The nanobody in this example covered a two-part surface on a bacterial integron gene cassette protein: a β-strand with exposed backbone groups and, beside it, a helix rich in methionine and leucine, flanked by loops. All structures and changes in binding were computed by structure prediction, and none was measured in a laboratory.

Target sequence: MRNLYTKSLEADIRQACNAAGASEPERNRDGILETTLADGETTVVIVPDEALRLVFKQDGKVTGTAALTGHMASPVMIALLLENANI

Starting nanobody: QVQLQESGGGSVQAGGSLKLSCAASGRFRILVIIGWFRQAPGQDREFVATISLKGSTYYADSVKGRFTISRDNAKNTGYLQMNSLKPEDTAVYYCAALVLSPGPEWDAYAYWGQGTQVTVSS

Residues are numbered sequentially along each chain, not by an antibody scheme, and all mutations belong to the binder. At the start, W106 and A108 in the binder's third variable loop, CDR3, paired their backbones with target strand residues T65 and A67. Binder I33, T50 and Y58 lay against the helix, while framework residues F37 and W112 met target H71 and M72.

## Step 1: Two aromatic residues

Y58→V/W106→M was predicted to weaken binding greatly. In CDR2, Y58 had rested on target V76 and L80, while W106 had touched target F56, L81 and A85 to I87. The variant could not be placed reliably, and either lost ring could have been responsible.

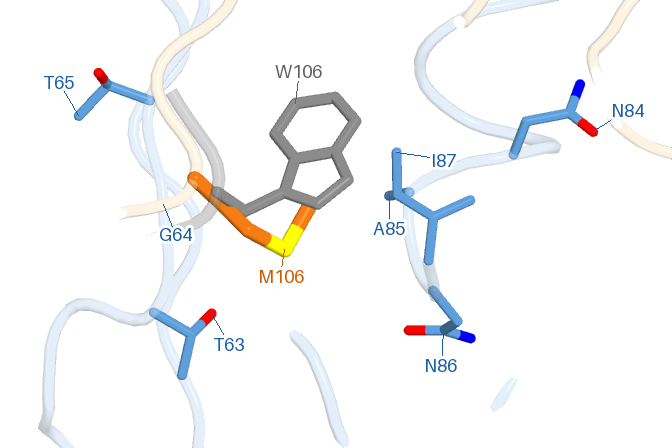
W106→M near target T63 to T65 and N84 to I87, with the old side chain gray, the new one orange and target residues blue. Throughout, dashed lines are the polar contacts of just the one model drawn; the discussion ignores those that don't recur across predictions.

## Step 2: Arginine in CDR2

S52→R also sharply weakened predicted binding. The serine had only grazed target L80 and N84. No dependable complex emerged with arginine, perhaps because a long, charged side chain had too little room beside the helix.

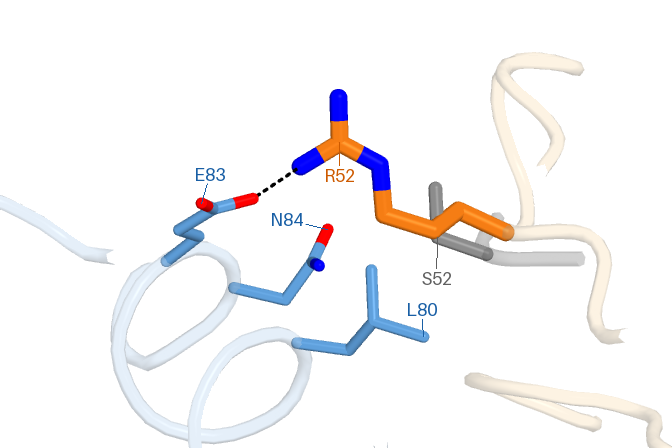
S52→R beside target L80, E83 and N84.

## Step 3: Three aliphatic replacements

I33→V/W106→L/A108→V was predicted to weaken binding. I33, in CDR1, had contacted target M77, L80 and L81, and the other two residues had paired with the strand. The new binding geometry was uncertain, so no particular contact could be blamed.

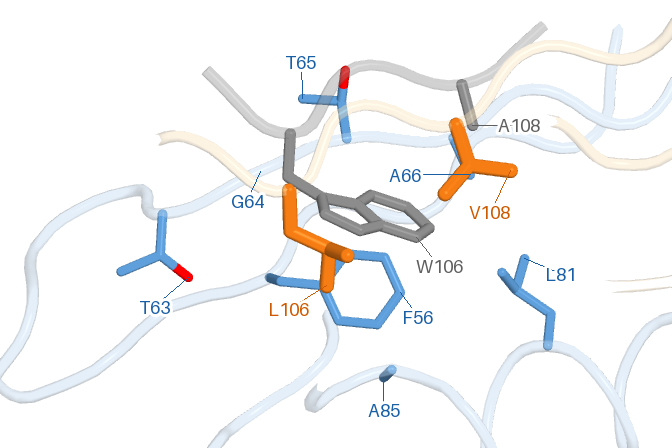
W106→L/A108→V with target F56, T63 to A66, L81 and A85.

## Step 4: Redistributing polar groups

Modelled binding weakened with T50→N/A97→S/D107→A. N50 kept its contacts with target M77 and L80, and residue 97 still scarcely reached target M72. A107 lost the aspartate's hydrogen bond to target T65, a plausible cause that was not tested alone.

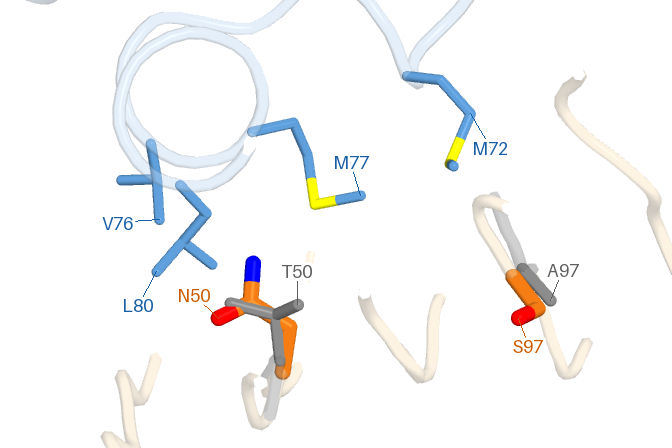
T50→N/A97→S near target M72, V76, M77 and L80.

## Step 5: Arginine beside the strand

A108→R was predicted to weaken binding. Arginine preserved the strand pairing and added a hydrogen bond to the backbone of target A85. However, binder I33 and W106 both lost target L81, and W106 also lost A85. The new bond apparently did not repay the disturbed hydrophobic packing.

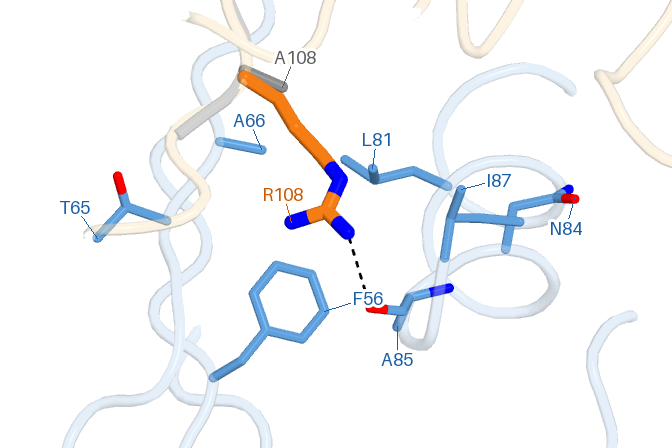
A108→R among target F56, T65, A66, L81 and A85.

## Step 6: Glycine beside the strand

A108→G left predicted binding about the same and was not kept. Glycine gave up contact with target A66 but retained the backbone bonds to T65 and A67, suggesting that the main chain mattered more here than the methyl group.

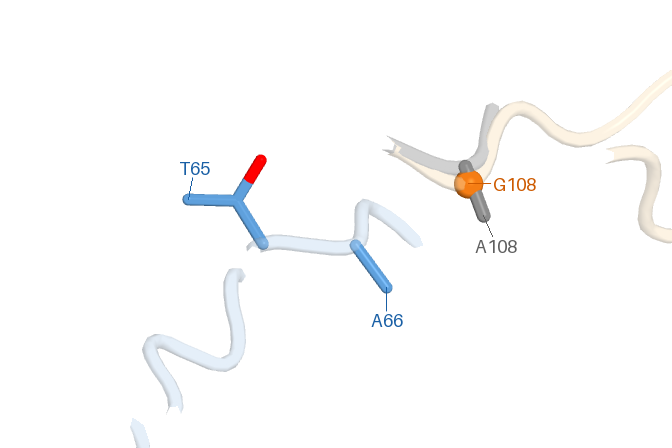
A108→G next to target T65 and A66.

## Step 7: A hydroxyl in CDR3

A110→T was predicted to strengthen binding. Alanine had touched only target M72. Threonine also lay against L68 and T69, paired its backbone with A67, and formed further hydrogen bonds to the backbone of A67 and T69. Its hydroxyl and methyl groups seemed well matched to this mixture of exposed backbone and nonpolar side chains. Although binder I33 lost contact with target M77, this variant became the best design so far.

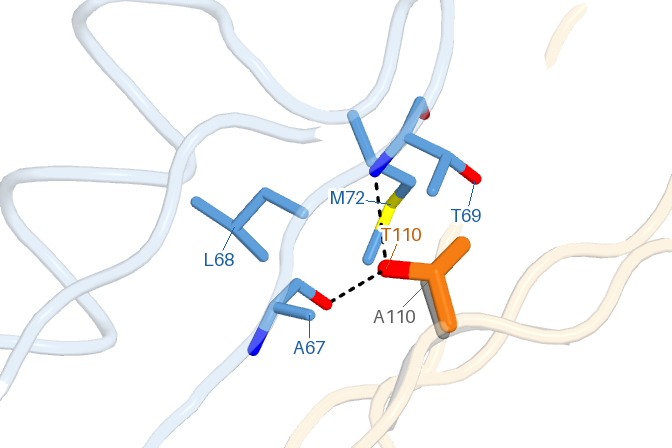
A110→T with target A67, L68, T69 and M72.

## Step 8: Two charges and a tyrosine

On that background, G35→R/W106→Y/D107→K greatly weakened modelled binding. G35 had sat at the edge of target M77, and both W106 and D107 had hydrogen-bonded to target T65. Arginine may have crowded the helix, but without a trustworthy structure the cause remained open.

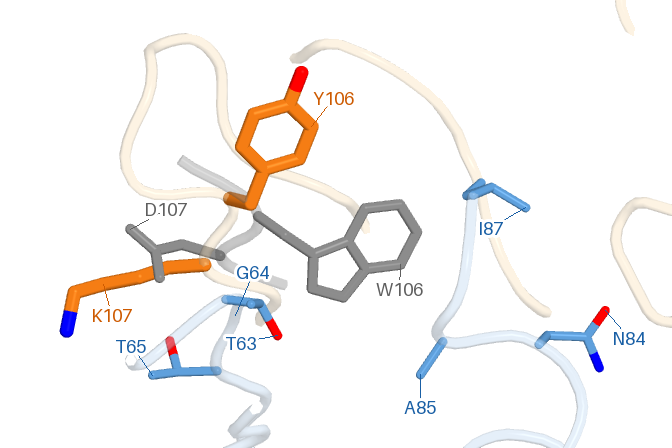
W106→Y/D107→K, laid onto the earlier design's pose, near target T63 to T65, N84, A85 and I87.

## Step 9: Facing the helix

Predicted binding strengthened with I33→L/Y58→F. L33 recovered target M77 while keeping L80 and L81, possibly because leucine branches farther from the backbone and fitted the helix better. F58, lacking the hydroxyl, stayed on target V76 but lost L80 in this model. Their contributions were not separated, and both mutations were carried forward.

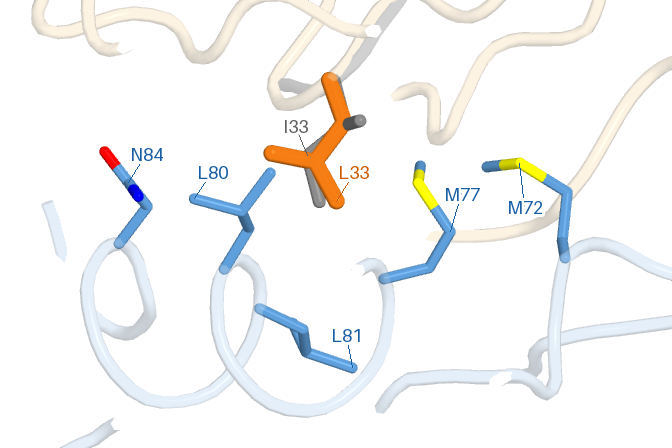
I33→L against target M72, M77, L80, L81 and N84.

## Step 10: Position 106 alone

W106→L was predicted to weaken binding severely. Leucine kept the backbone bond to target T65 but lost the tryptophan's packing against T65, L81, A85 and N86. This single mutation suggested that the broad indole ring, bridging the strand and the end of the helix, supplied something that backbone pairing could not.

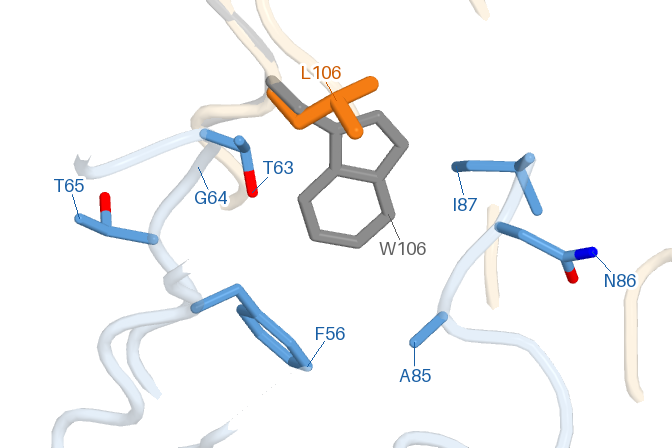
W106→L near target F56, T63 to T65 and A85 to I87.

## Step 11: Positions 54, 106 and 110

K54→R/W106→L/T110→D gave much weaker predicted binding. R54 kept the bond to the backbone of target E83, and L106 reached target F56 and A85. D110 bonded to target T69 but lost A67 and L68. Given step 10, removing the tryptophan may have been enough to explain the result.

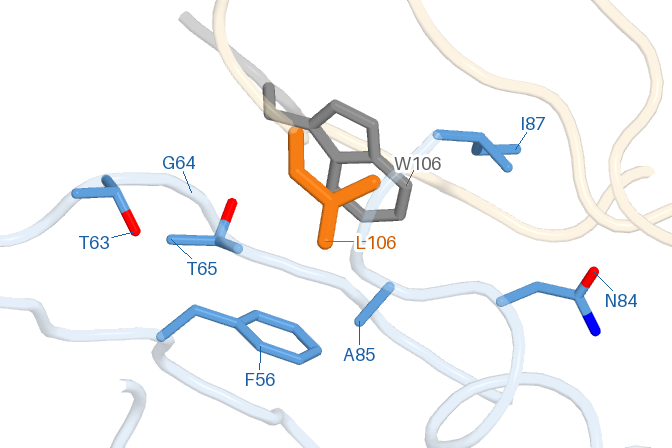
W106→L with target F56, T63 to T65, N84, A85 and I87.

## Step 12: Positions 52, 53 and 96

S52→G/L53→E/A96→L was predicted to weaken binding greatly. E53 exchanged a hydrophobic contact with target I87 for contacts with N84. The larger L96 reached target M77, while binder F37 lost target M72 and binder L33 lost target L81. New hydrogen bonds from CDR2 apparently failed to compensate for the altered packing.

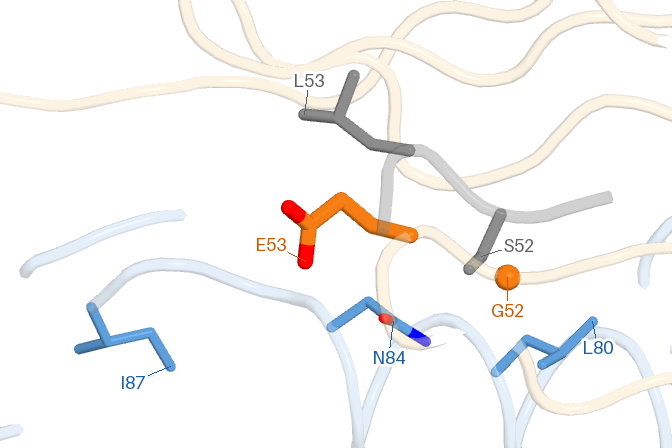
L53→E/S52→G beside target L80, N84 and I87.

## Step 13: Positions 58, 98 and 109

With F58→I/L98→P/Y109→R, computed binding weakened sharply. F58 had touched target V76, L98 had covered target L68 and L81, and Y109 had brushed target A67. Proline might have distorted CDR3, but the complex was too uncertain to show this.

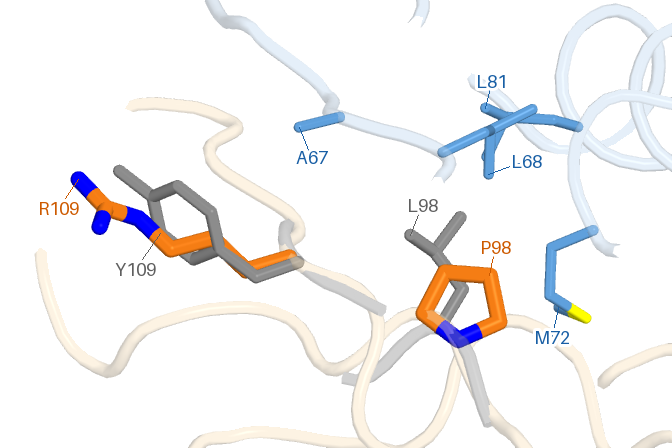
L98→P/Y109→R near target A67, L68, M72 and L81.

## Step 14: Revisiting 33 and 110

L33→A/T110→N was predicted to weaken binding. Alanine hardly reached the helix, and asparagine retained only target M72, losing the bonds to A67 and T69. Either loss could have mattered, and polarity alone did not reproduce threonine's contacts.

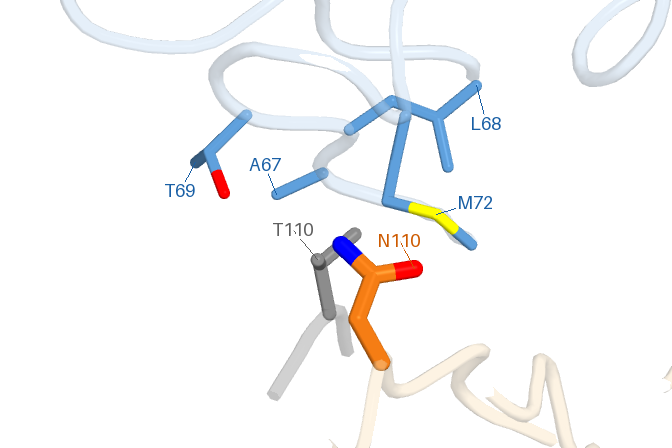
T110→N with target A67, L68, T69 and M72.

## Step 15: Positions 96 and 107

A96→R/D107→L weakened predicted binding by a wide margin. A96 had sat against target M72, an unlikely partner for a bulky charge, and leucine could not supply the aspartate's side-chain bonds to target T65. Both explanations were tentative, since no reliable arrangement was found.

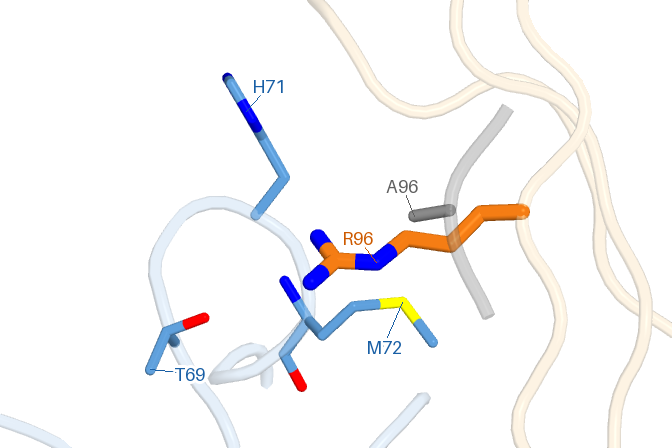
A96→R near target T69, H71 and M72.

## Step 16: Positions 53, 54 and 105

L53→V/K54→R/E105→L was predicted to strengthen binding. V53 touched target N84 as well as I87, while R54 kept N84 but lost the bond to E83. E105 had lacked a steady partner, whereas L105 lay on target T63. Binder W106 gained a backbone bond to that same threonine, and binder Y109 bonded to target T65. Longer strand pairing may explain the gain, though no mutation was tested alone. All three entered the best design so far.

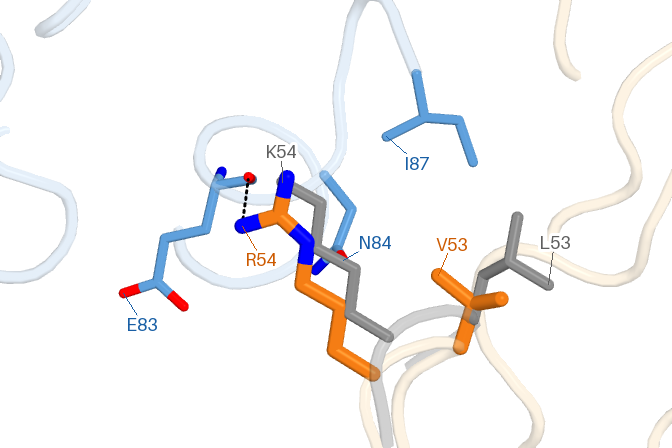
K54→R/L53→V beside target E83, N84 and I87.

## Step 17: Positions 100 and 108

Modelled binding weakened with L100→R/A108→V. Unlike the leucine, R100 engaged the target, bonding to the backbone of A85 and I87, and V108 added contacts with target A66 and L81. Yet binder D107 and Y109 each lost a bond to target T65, and binder D44 lost its bond to target H71. These losses may have outweighed the gains.

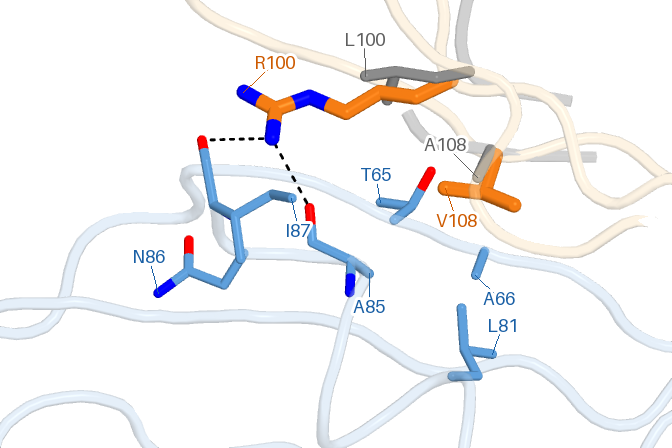
A108→V/L100→R among target T65, A66, L81 and A85 to I87.

## Step 18: Along the strand

L105→F/D107→N/A108→V was predicted to weaken binding greatly. All three positions kept their strand contacts, so the local picture did not explain the drop. Elsewhere, binder D44, Y109 and W112 lost hydrogen bonds to target H71, T65 and T69, respectively, hinting at a shifted fit.

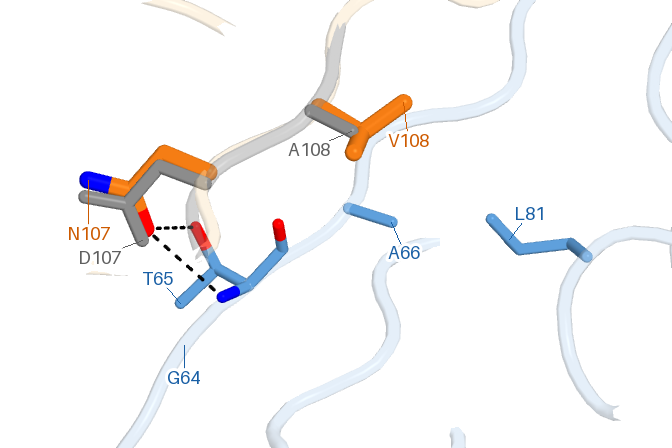
A108→V/D107→N with target G64, T65, A66 and L81.

## Step 19: Across the helix

L33→F/T50→H/F58→M markedly weakened predicted binding. H50 added target L80, but F33 lost target L81, and M58 held only target V76 where phenylalanine had by now regained L80. The two new rings may have been too bulky to settle against the helix.

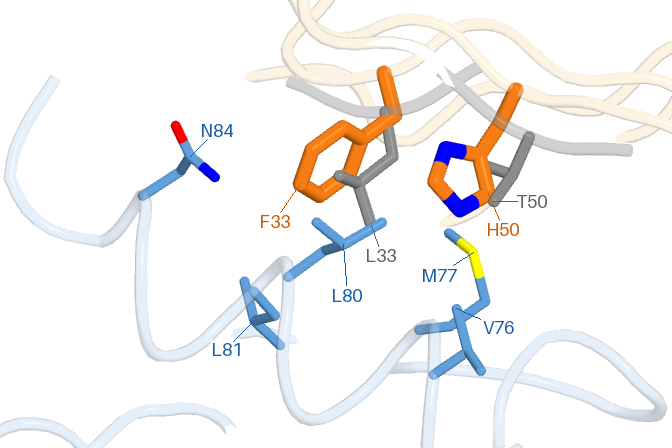
L33→F/T50→H against target V76, M77, L80, L81 and N84.

## The resulting design

The best design overall came from step 16 and carried I33→L/L53→V/K54→R/Y58→F/E105→L/A110→T. Its interface was modelled with confidence, and it was predicted to bind far more strongly than the starting nanobody.

Final sequence: QVQLQESGGGSVQAGGSLKLSCAASGRFRILVLIGWFRQAPGQDREFVATISVRGSTFYADSVKGRFTISRDNAKNTGYLQMNSLKPEDTAVYYCAALVLSPGPLWDAYTYWGQGTQVTVSS

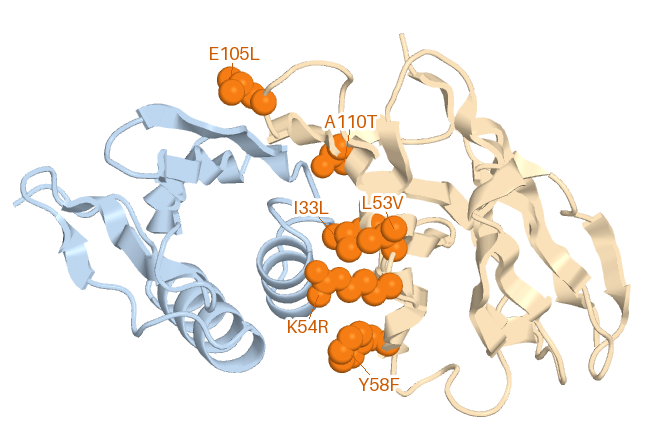
The final complex, with the target pale blue, the binder pale orange and side chains that differ from the start as orange spheres.

Along the target strand, the predictions favored a CDR3 that paired its backbone with T63, T65 and A67. The clearest side-chain preferences in the binder were tryptophan at 106, a small residue at 108 and threonine at 110. L105 and the hydrogen-bonding D107 also suited this surface, although they were tested only in combinations.

Over the target helix and its neighboring loops, the predictions favored a closely fitted hydrophobic layer of binder L33, V53, F58, A96 and L98, with framework residues covering target H71 and M72. They disfavored replacing binder W106 or putting arginine at 52 or 108, and every combination that enlarged 35, 96 or 108 fared worse. Extra hydrogen bonds were no assurance of stronger predicted binding when existing packing or bonds were lost in exchange.